The target is the hemin binding protein Hbp from Legionella.

Target sequence: MKFKSLLTTLIASSAISLSAHAIPLHNPLVCPKAQDIKAEGLFMGYHVFMGLYFTVKQSHYNTEHNWLFGIGPIDADNEEEALNKGRALLPKLSGNPVPGKITKNEWGCAYTINQDYLAVAVLADDAPSPLKLKQFFKAQG

Starting minibinder sequence: SLPILFILYYAYRQGPSAFYRVAEQMLREAANADDDGDENEDEVEDLRYRISFLERVLFPELQ

Backbone model:
Amino acid sequence: MKFKSLLTTLIASSAISLSAHAIPLHNPLVCPKAQDIKAEGLFMGYHVFMGLYFTVKQSHYNTEHNWLFGIGPIDADNEEEALNKGRALLPKLSGNPVPGKITKNEWGCAYTINQDYLAVAVLADDAPSPLKLKQFFKAQG
Amino acid sequence: SLPILFILYYAYRQGPSAFYRVAEQMLREAANADDDGDENEDEVEDLRYRISFLERVLFPELQ
Repeated sequence: MKFKSLLTTLIASSAISLSAHAIPLHNPLVCPKAQDIKAEGLFMGYHVFMGLYFTVKQSHYNTEHNWLFGIGPIDADNEEEALNKGRALLPKLSGNPVPGKITKNEWGCAYTINQDYLAVAVLADDAPSPLKLKQFFKAQG
Repeated sequence: SLPILFILYYAYRQGPSAFYRVAEQMLREAANADDDGDENEDEVEDLRYRISFLERVLFPELQ
């Protein structure tokens, strides 16, 4: 028996119509591996305010998405000093995070360096490039 | 999102009380930023996600 396993349910009848919703990014995501982030290094320093910077690189890191990875806040007197400090911190990067929401539509991955620094990769498929971000924060001294 | 996360983390370097004081100030400023309440509520909600994201990183024992 059984016709039941066969149901095949071919009954298949119905096309059930599903309403589309506004879609947040809800896909299960895989965070970049810390090894892949360390292998690519950091690209630029970026001024926040006063003597605080952060340092970033944008890459897919062998995942299916583009990520903006950053280390900060970094105390520095200029962008080049901040970048050098971030690069010196990068070899200490560790962790195997799972993605968490940073907004209802945005995901991030938090890594470990030490208690003074946050290291995070933010999903960046639609984010402005680092150069465009500098234009938004041109009030830096 | 990175600048806001780093500013909140800088506040955390001064202690948990400073983290929450700065977070509450940011929420208040977002709620009052302009006259359009609908856009303000989206910005406030996004800030709450950022604060929660950092809470999970900074205070894992409370999760």

Every structure and binding outcome described here is a computational prediction, not a measurement.

The first trial swaps in R50Q, and the binder ends up with stronger predicted binding than the starting design. Arg50, in binder helix 3, lies against the target's Ile102 and forms a backbone-to-backbone hydrogen bond with it. Gln50 keeps all of that and also reaches Thr103, while the binder's Arg56 gains a hydrogen bond to the backbone of target Lys101. A neutral side chain may suit this lysine-rich stretch better than a positive one. R50Q is carried forward.

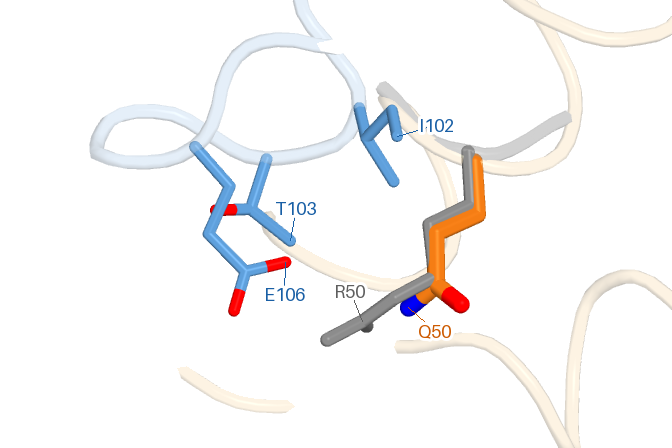
R50Q beside target Ile102, Thr103 and Glu106, with the old side chain gray, the new one orange and target residues blue. These views use one predicted model apiece and draw its polar contacts as dashes; the text follows the consensus of the predictions, so the two can differ.

Given L5M, F6S and Y9W, all in helix 1, predicted binding drops sharply. The variant has no reliable docked structure, so only the old contacts offer clues. Leu5 touches the target's Ile102, Phe6 covers Phe54, Leu118 and the strand from Gly70 to Gly72, and Tyr9 rests against Pro73 and nearby residues. A small polar serine probably leaves the Phe6 site unfilled, though any of the changes could contribute.

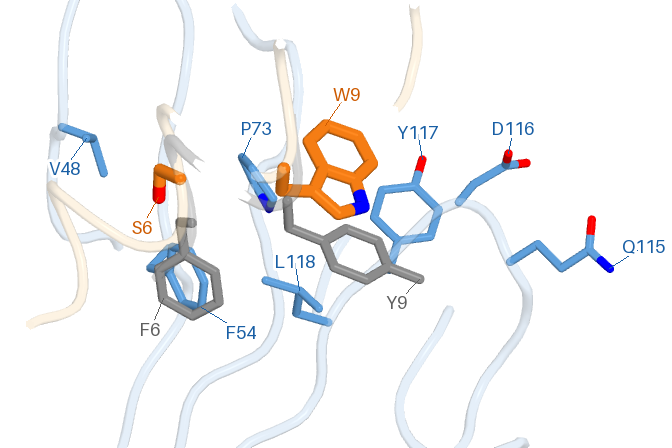
Y9W and F6S near target Phe54, Pro73 and Leu118.

Modelled binding after I4T, R28E and E43A is stronger. These positions, in helices 1, 2 and 3 respectively, make no persistent contact with the target before or after, so the contacts don't explain the gain. An effect on the binder's own fold or surface charge is possible. All three changes are kept.

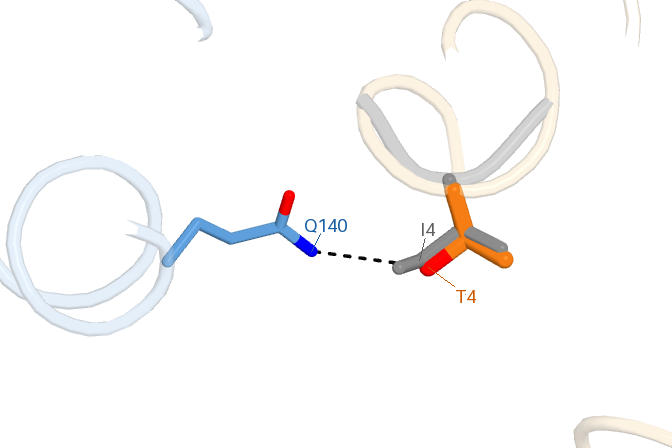
I4T near target Gln140, with the old binder laid onto the new pose.

Following Y9A and Y12K in helix 1, the binder is expected to hold the target more tightly. Tyr9 spans the target's Pro73 and Gln115 through Leu118, hydrogen bonding to the Gln115 backbone. Ala9 retains only Pro73 and Leu118, and Lys12 grazes Gln115 where Tyr12 had no lasting contact. Elsewhere, binder Leu2 gains target Phe137, while binder Phe53 loses Gly100 and Gly108. A smaller residue at 9 may let the helix settle better, but the two effects can't be separated. Both changes join the best design so far.

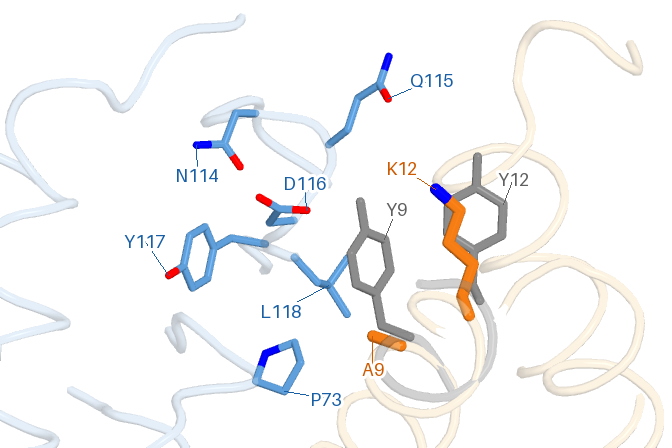
Y9A and Y12K beside target Pro73, Gln115 and Leu118.

Swap in L2I and L58E, and the binder comes out much weaker in the prediction. Leu2, early in helix 1, nestles among the target's Phe54, Leu68, Val122 and Phe137, whereas Ile2 keeps only Phe137. In helix 3, Glu58 loses the faint contact Leu58 had with target Leu118, and the binder as a whole shifts. Isoleucine branches closer to the backbone and may fit this hydrophobic site poorly, although the new charge could also matter. Neither change is kept.

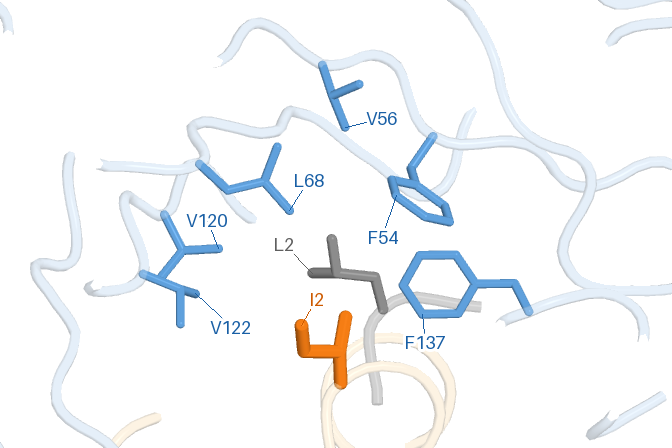
L2I among target Phe54, Leu68, Val122 and Phe137.

With I7E and R13V in helix 1, computed binding falls steeply. No dependable complex emerges. Ile7 normally sits against the target's Val48 and Phe49, an unwelcoming place for a carboxylate. Arg13 lies along target Pro73, hydrogen bonds to the backbones of Pro73 and Asp116, and forms a salt bridge with Asp75. Valine can supply none of those polar interactions, so either change could be responsible.

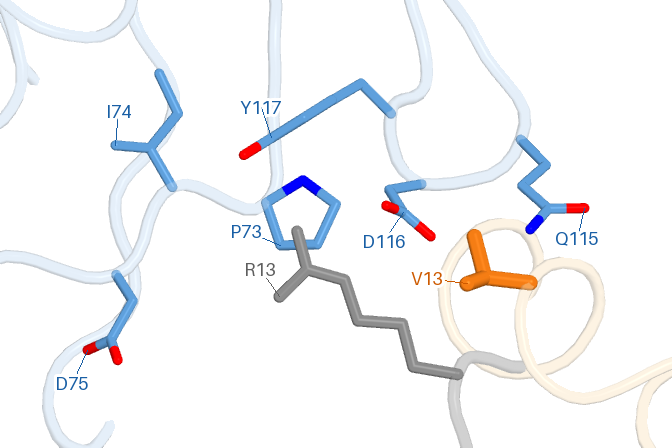
R13V near target Pro73, Asp75 and Asp116.

Predicted binding after K12H is weaker. Lysine and histidine both just brush the target's Gln115, and the variant even adds a salt bridge from binder Glu45 to target Lys104, so the contacts don't account for the loss. Lysine's positive charge may help near target Asp116, or it may simply favor the helix more. Lys12 stays.

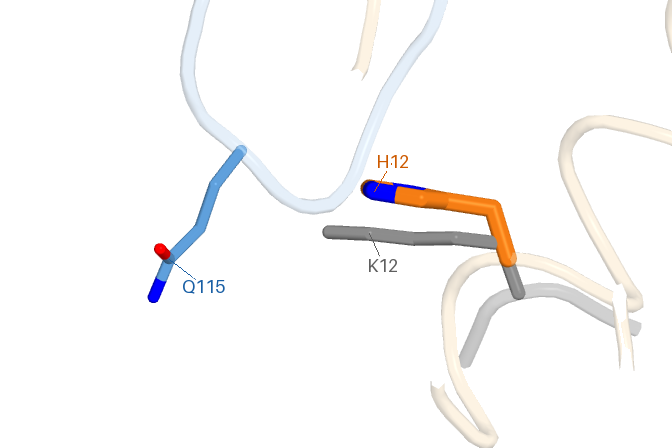
K12H next to target Gln115.

Following P3M, Y10W and R13Y, the binder is expected to bind far less tightly. Its position on the target becomes uncertain. In the best design so far, these helix 1 residues all sit at the interface: Pro3 against the target's Phe54, Phe137 and Gly141, Tyr10 against Leu52 and Pro73, and Arg13 paired with Asp75. Crowding from larger side chains and loss of the salt bridge are both plausible causes.

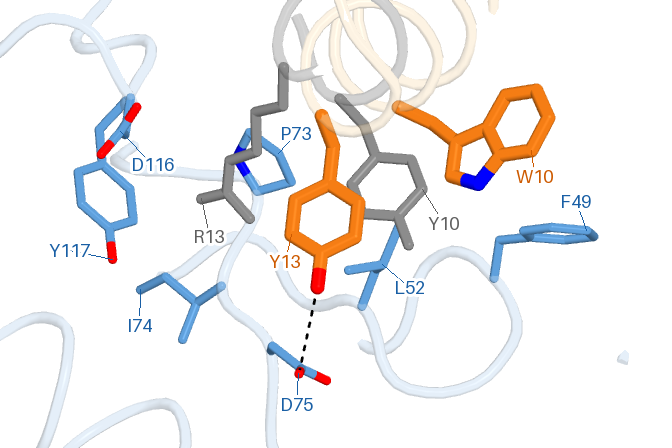
R13Y and Y10W near target Leu52, Pro73 and Asp75.

Put in L2M and R13E, and the modelled result is a far weaker binder. Met2 keeps the target's Phe54, Leu68 and Val122, trading Phe137 for Gly70. Glu13 loses the arginine's hydrogen bonds and salt bridge and only skims target Pro73 and Asp116. Placing a negative charge near Asp75 and Asp116 looks like the larger problem, though this trial doesn't isolate it.

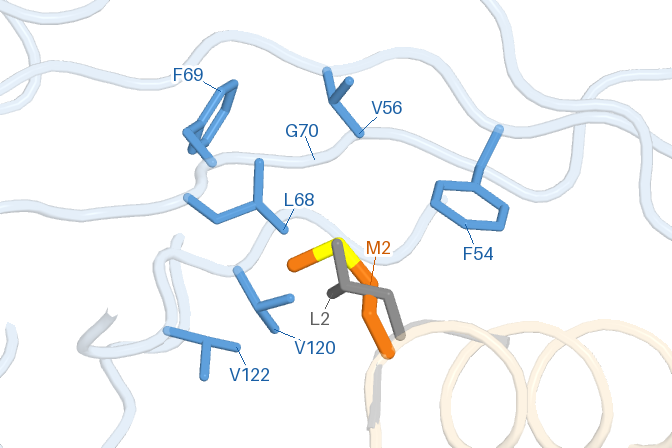
L2M near target Phe54, Leu68, Gly70 and Val122, with the old binder laid onto the new pose.

Given Y49F in helix 3, predicted binding stays about level. Phe49 lies along the target's Lys101, Thr103 and Lys104 just as Tyr49 does, and binder Pro3 picks up target Gln140. The ring, which can rest on the hydrocarbon portions of those side chains, seems to do the work without needing the hydroxyl. With no clear gain, Tyr49 remains.

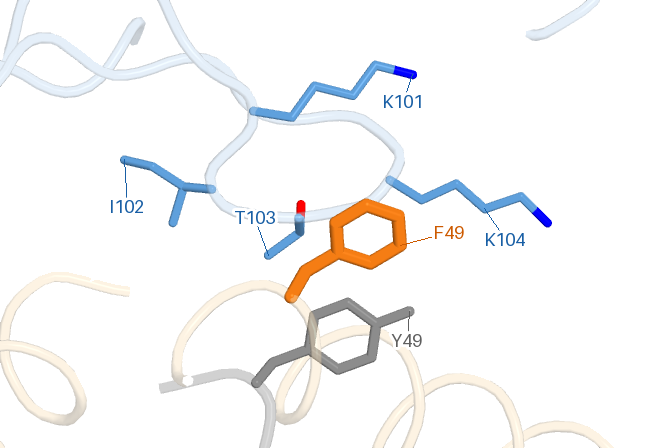
Y49F alongside target Lys101, Thr103 and Lys104.

Computed binding after P3L is much weaker. Leu3 touches the target's Val48 instead of proline's partners Phe54, Phe137 and Gly141. Other parts of helix 1 suffer too, with Leu2 losing target Phe137 and Ala9 losing Pro73. Proline is compact and well suited to the first turn of a helix, and it probably seats this end of the binder in a way leucine can't. Pro3 is retained.

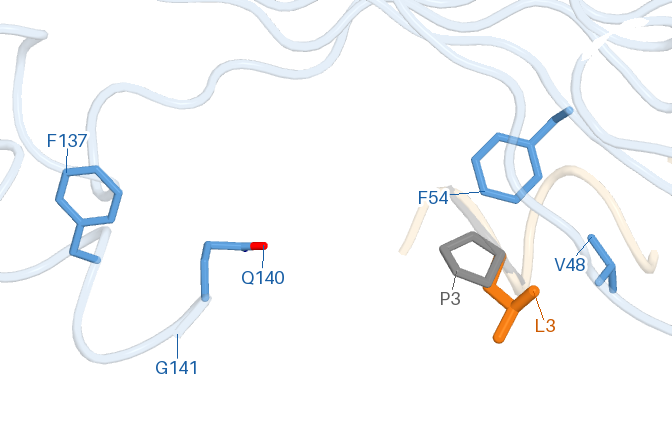
P3L near target Val48, Phe54, Phe137 and Gly141.

Following T4I and A9F, the binder should hold the target much less tightly, according to the prediction. Thr4 only grazes the target's Gly141, while Ile4 meets Ile11 near the target's N terminus. Phe9 regains the broad footprint tyrosine had, but binder Leu2 loses target Phe137 and binder Arg13 no longer lies against Pro73. A ring at 9 may prop the helix away from better contacts. Both changes undo or nearly undo earlier ones, so the blame can't be assigned to just one.

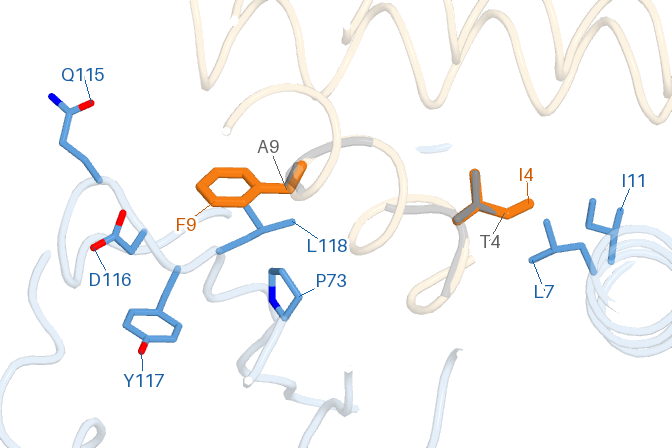
A9F and T4I with target Ile11, Pro73 and Leu118, the old binder laid onto the new pose.

Swap in Y49I and L54K, both in helix 3, and the binder ends up far weaker by prediction. Ile49 keeps only a faint touch on the target's Lys101, and Lys54 lies against Ile102 where Leu54 met Leu118. The binder shifts, pulling its Leu2 and Pro3 off target Phe54. Losing the flat ring and charging a hydrophobic position may together unseat it. Both changes are discarded.

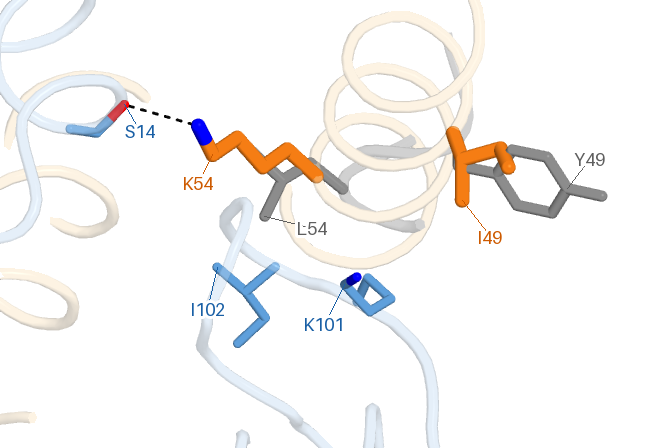
Y49I and L54K near target Lys101 and Ile102, with the old binder laid onto the new pose.

With L2K, F6Q and Y49R, expected binding drops a long way. The modelling finds no trustworthy binding arrangement. Lysine and glutamine replace the binder's main hydrophobic contacts around target Phe54, and arginine brings a positive charge toward target Lys101 and Lys104. Each is a plausible mismatch, and their effects can't be told apart.

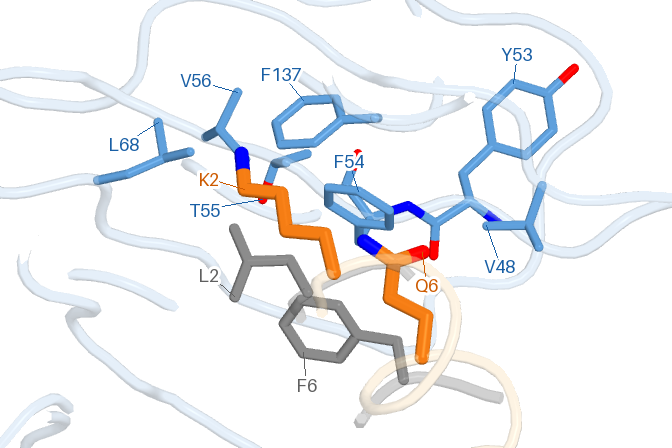
F6Q and L2K near target Phe54, Leu68 and Phe137, with the variant laid onto the earlier design's pose.

Modelled binding after A9E and D46E is far weaker. Glu9 keeps the target's Pro73 and Leu118 and extends to Asp116 and Tyr117, while binder Arg13 stops resting on Pro73. In helix 3, Asp46 sits against target Thr103, but the longer Glu46 only brushes it and Ile102. A carboxylate between hydrophobic residues and beside Asp116 is a likely cost, though D46E may share responsibility.

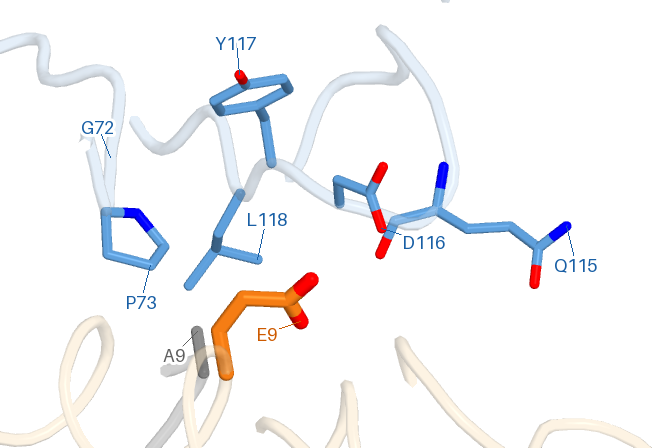
A9E among target Pro73, Asp116, Tyr117 and Leu118.

Following F6I, the binder is predicted to bind less tightly. Ile6 still touches the target's Phe54 and Gly72 and adds Pro73, but it gives up Gly70, Ile71 and Leu118. Binder Ala9 also loses target Pro73. Glycines leave a shallow opening on a strand's surface, which a flat ring presumably fills better than a short branched chain. Hydrophobicity alone seems insufficient, and Phe6 stays.

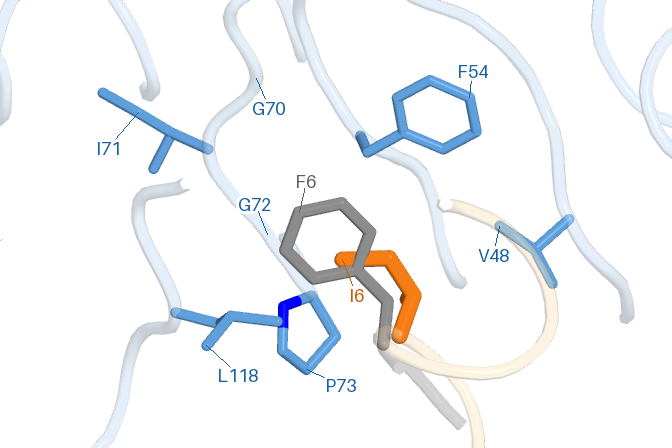
F6I near target Phe54, Gly70 to Pro73, and Leu118.

Introduce K12V, R13Y and Y49E, and the prediction is a much weaker binder. There is no credible docked model to inspect. The changes remove the charge near the target's Gln115, the salt bridge to Asp75 and the ring lying along Lys101 and Lys104. Glu49 could in principle pair with those lysines, but any such benefit fails to rescue this combination.

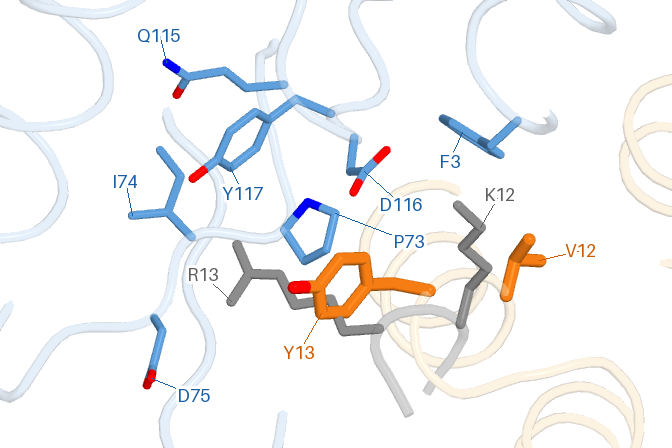
R13Y and K12V near target Pro73, Asp75, Gln115 and Asp116.

Given P3V, A9D and E45R, predicted binding falls heavily. The binder's placement can't be established. Valine replaces the proline at the target's Phe54 and Phe137, aspartate puts a charge where Ala9 meets Pro73 and Leu118, and arginine reverses the charge of helix 3's Glu45, which lightly touches target Lys104. Valine and aspartate are also modest helix formers at best, so several explanations fit.

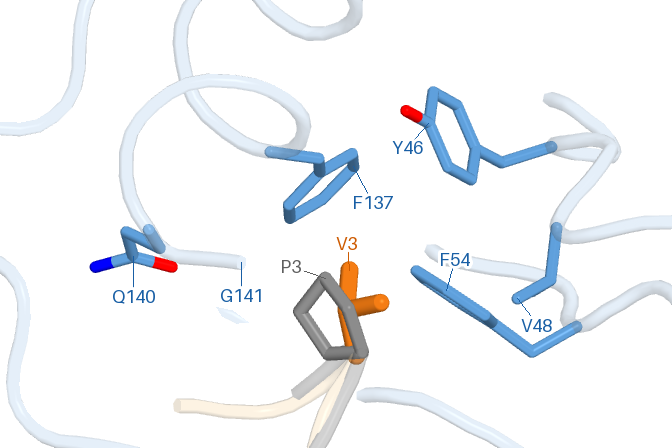
P3V near target Phe54, Phe137 and Gly141, with the variant laid onto the earlier design's pose.

The best design overall comes from the fourth trial and carries I4T, Y9A, Y12K, R28E, E43A and R50Q. It is predicted to bind far better than the starting design, and its interface is modelled with confidence.

Final sequence: SLPTLFILAYAKRQGPSAFYRVAEQMLEEAANADDDGDENEDAVEDLRYQISFLERVLFPELQ

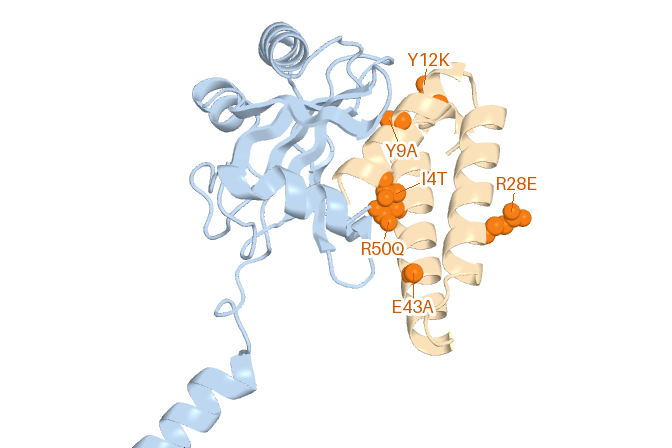
The whole final complex, with the target pale blue, the binder pale orange and side chains that differ from the start as orange spheres.

The predictions favor a binder whose helix 1 fits closely onto the target's hydrophobic sheet around Phe54. That means leucine at binder position 2, compact proline at 3 and a flat aromatic ring at 6, with the last two supported by single changes. Ile7 and Tyr10 extend this surface. Near the target's Pro73, Asp75 and Asp116, the favored arrangement is a small residue at 9, lysine at 12 and arginine at 13, although 9 and 13 are only ever changed alongside other positions.

On helix 3, the predictions favor neutral glutamine over arginine at 50, with its backbone bonded to target Ile102, and accept either tyrosine or phenylalanine at 49. Hydrophobic Leu5, Phe53, Leu54 and Val57 cover the target's Ile102, Val120, Leu118 and Ala110 respectively. The predictions argue against polar or charged groups on the hydrophobic face, acidic residues near Asp75 and Asp116, and extra bulk at 3 or 9. They also caution against swapping one hydrophobic shape for another at 2 or 6, or assuming that a larger contact footprint means a better design.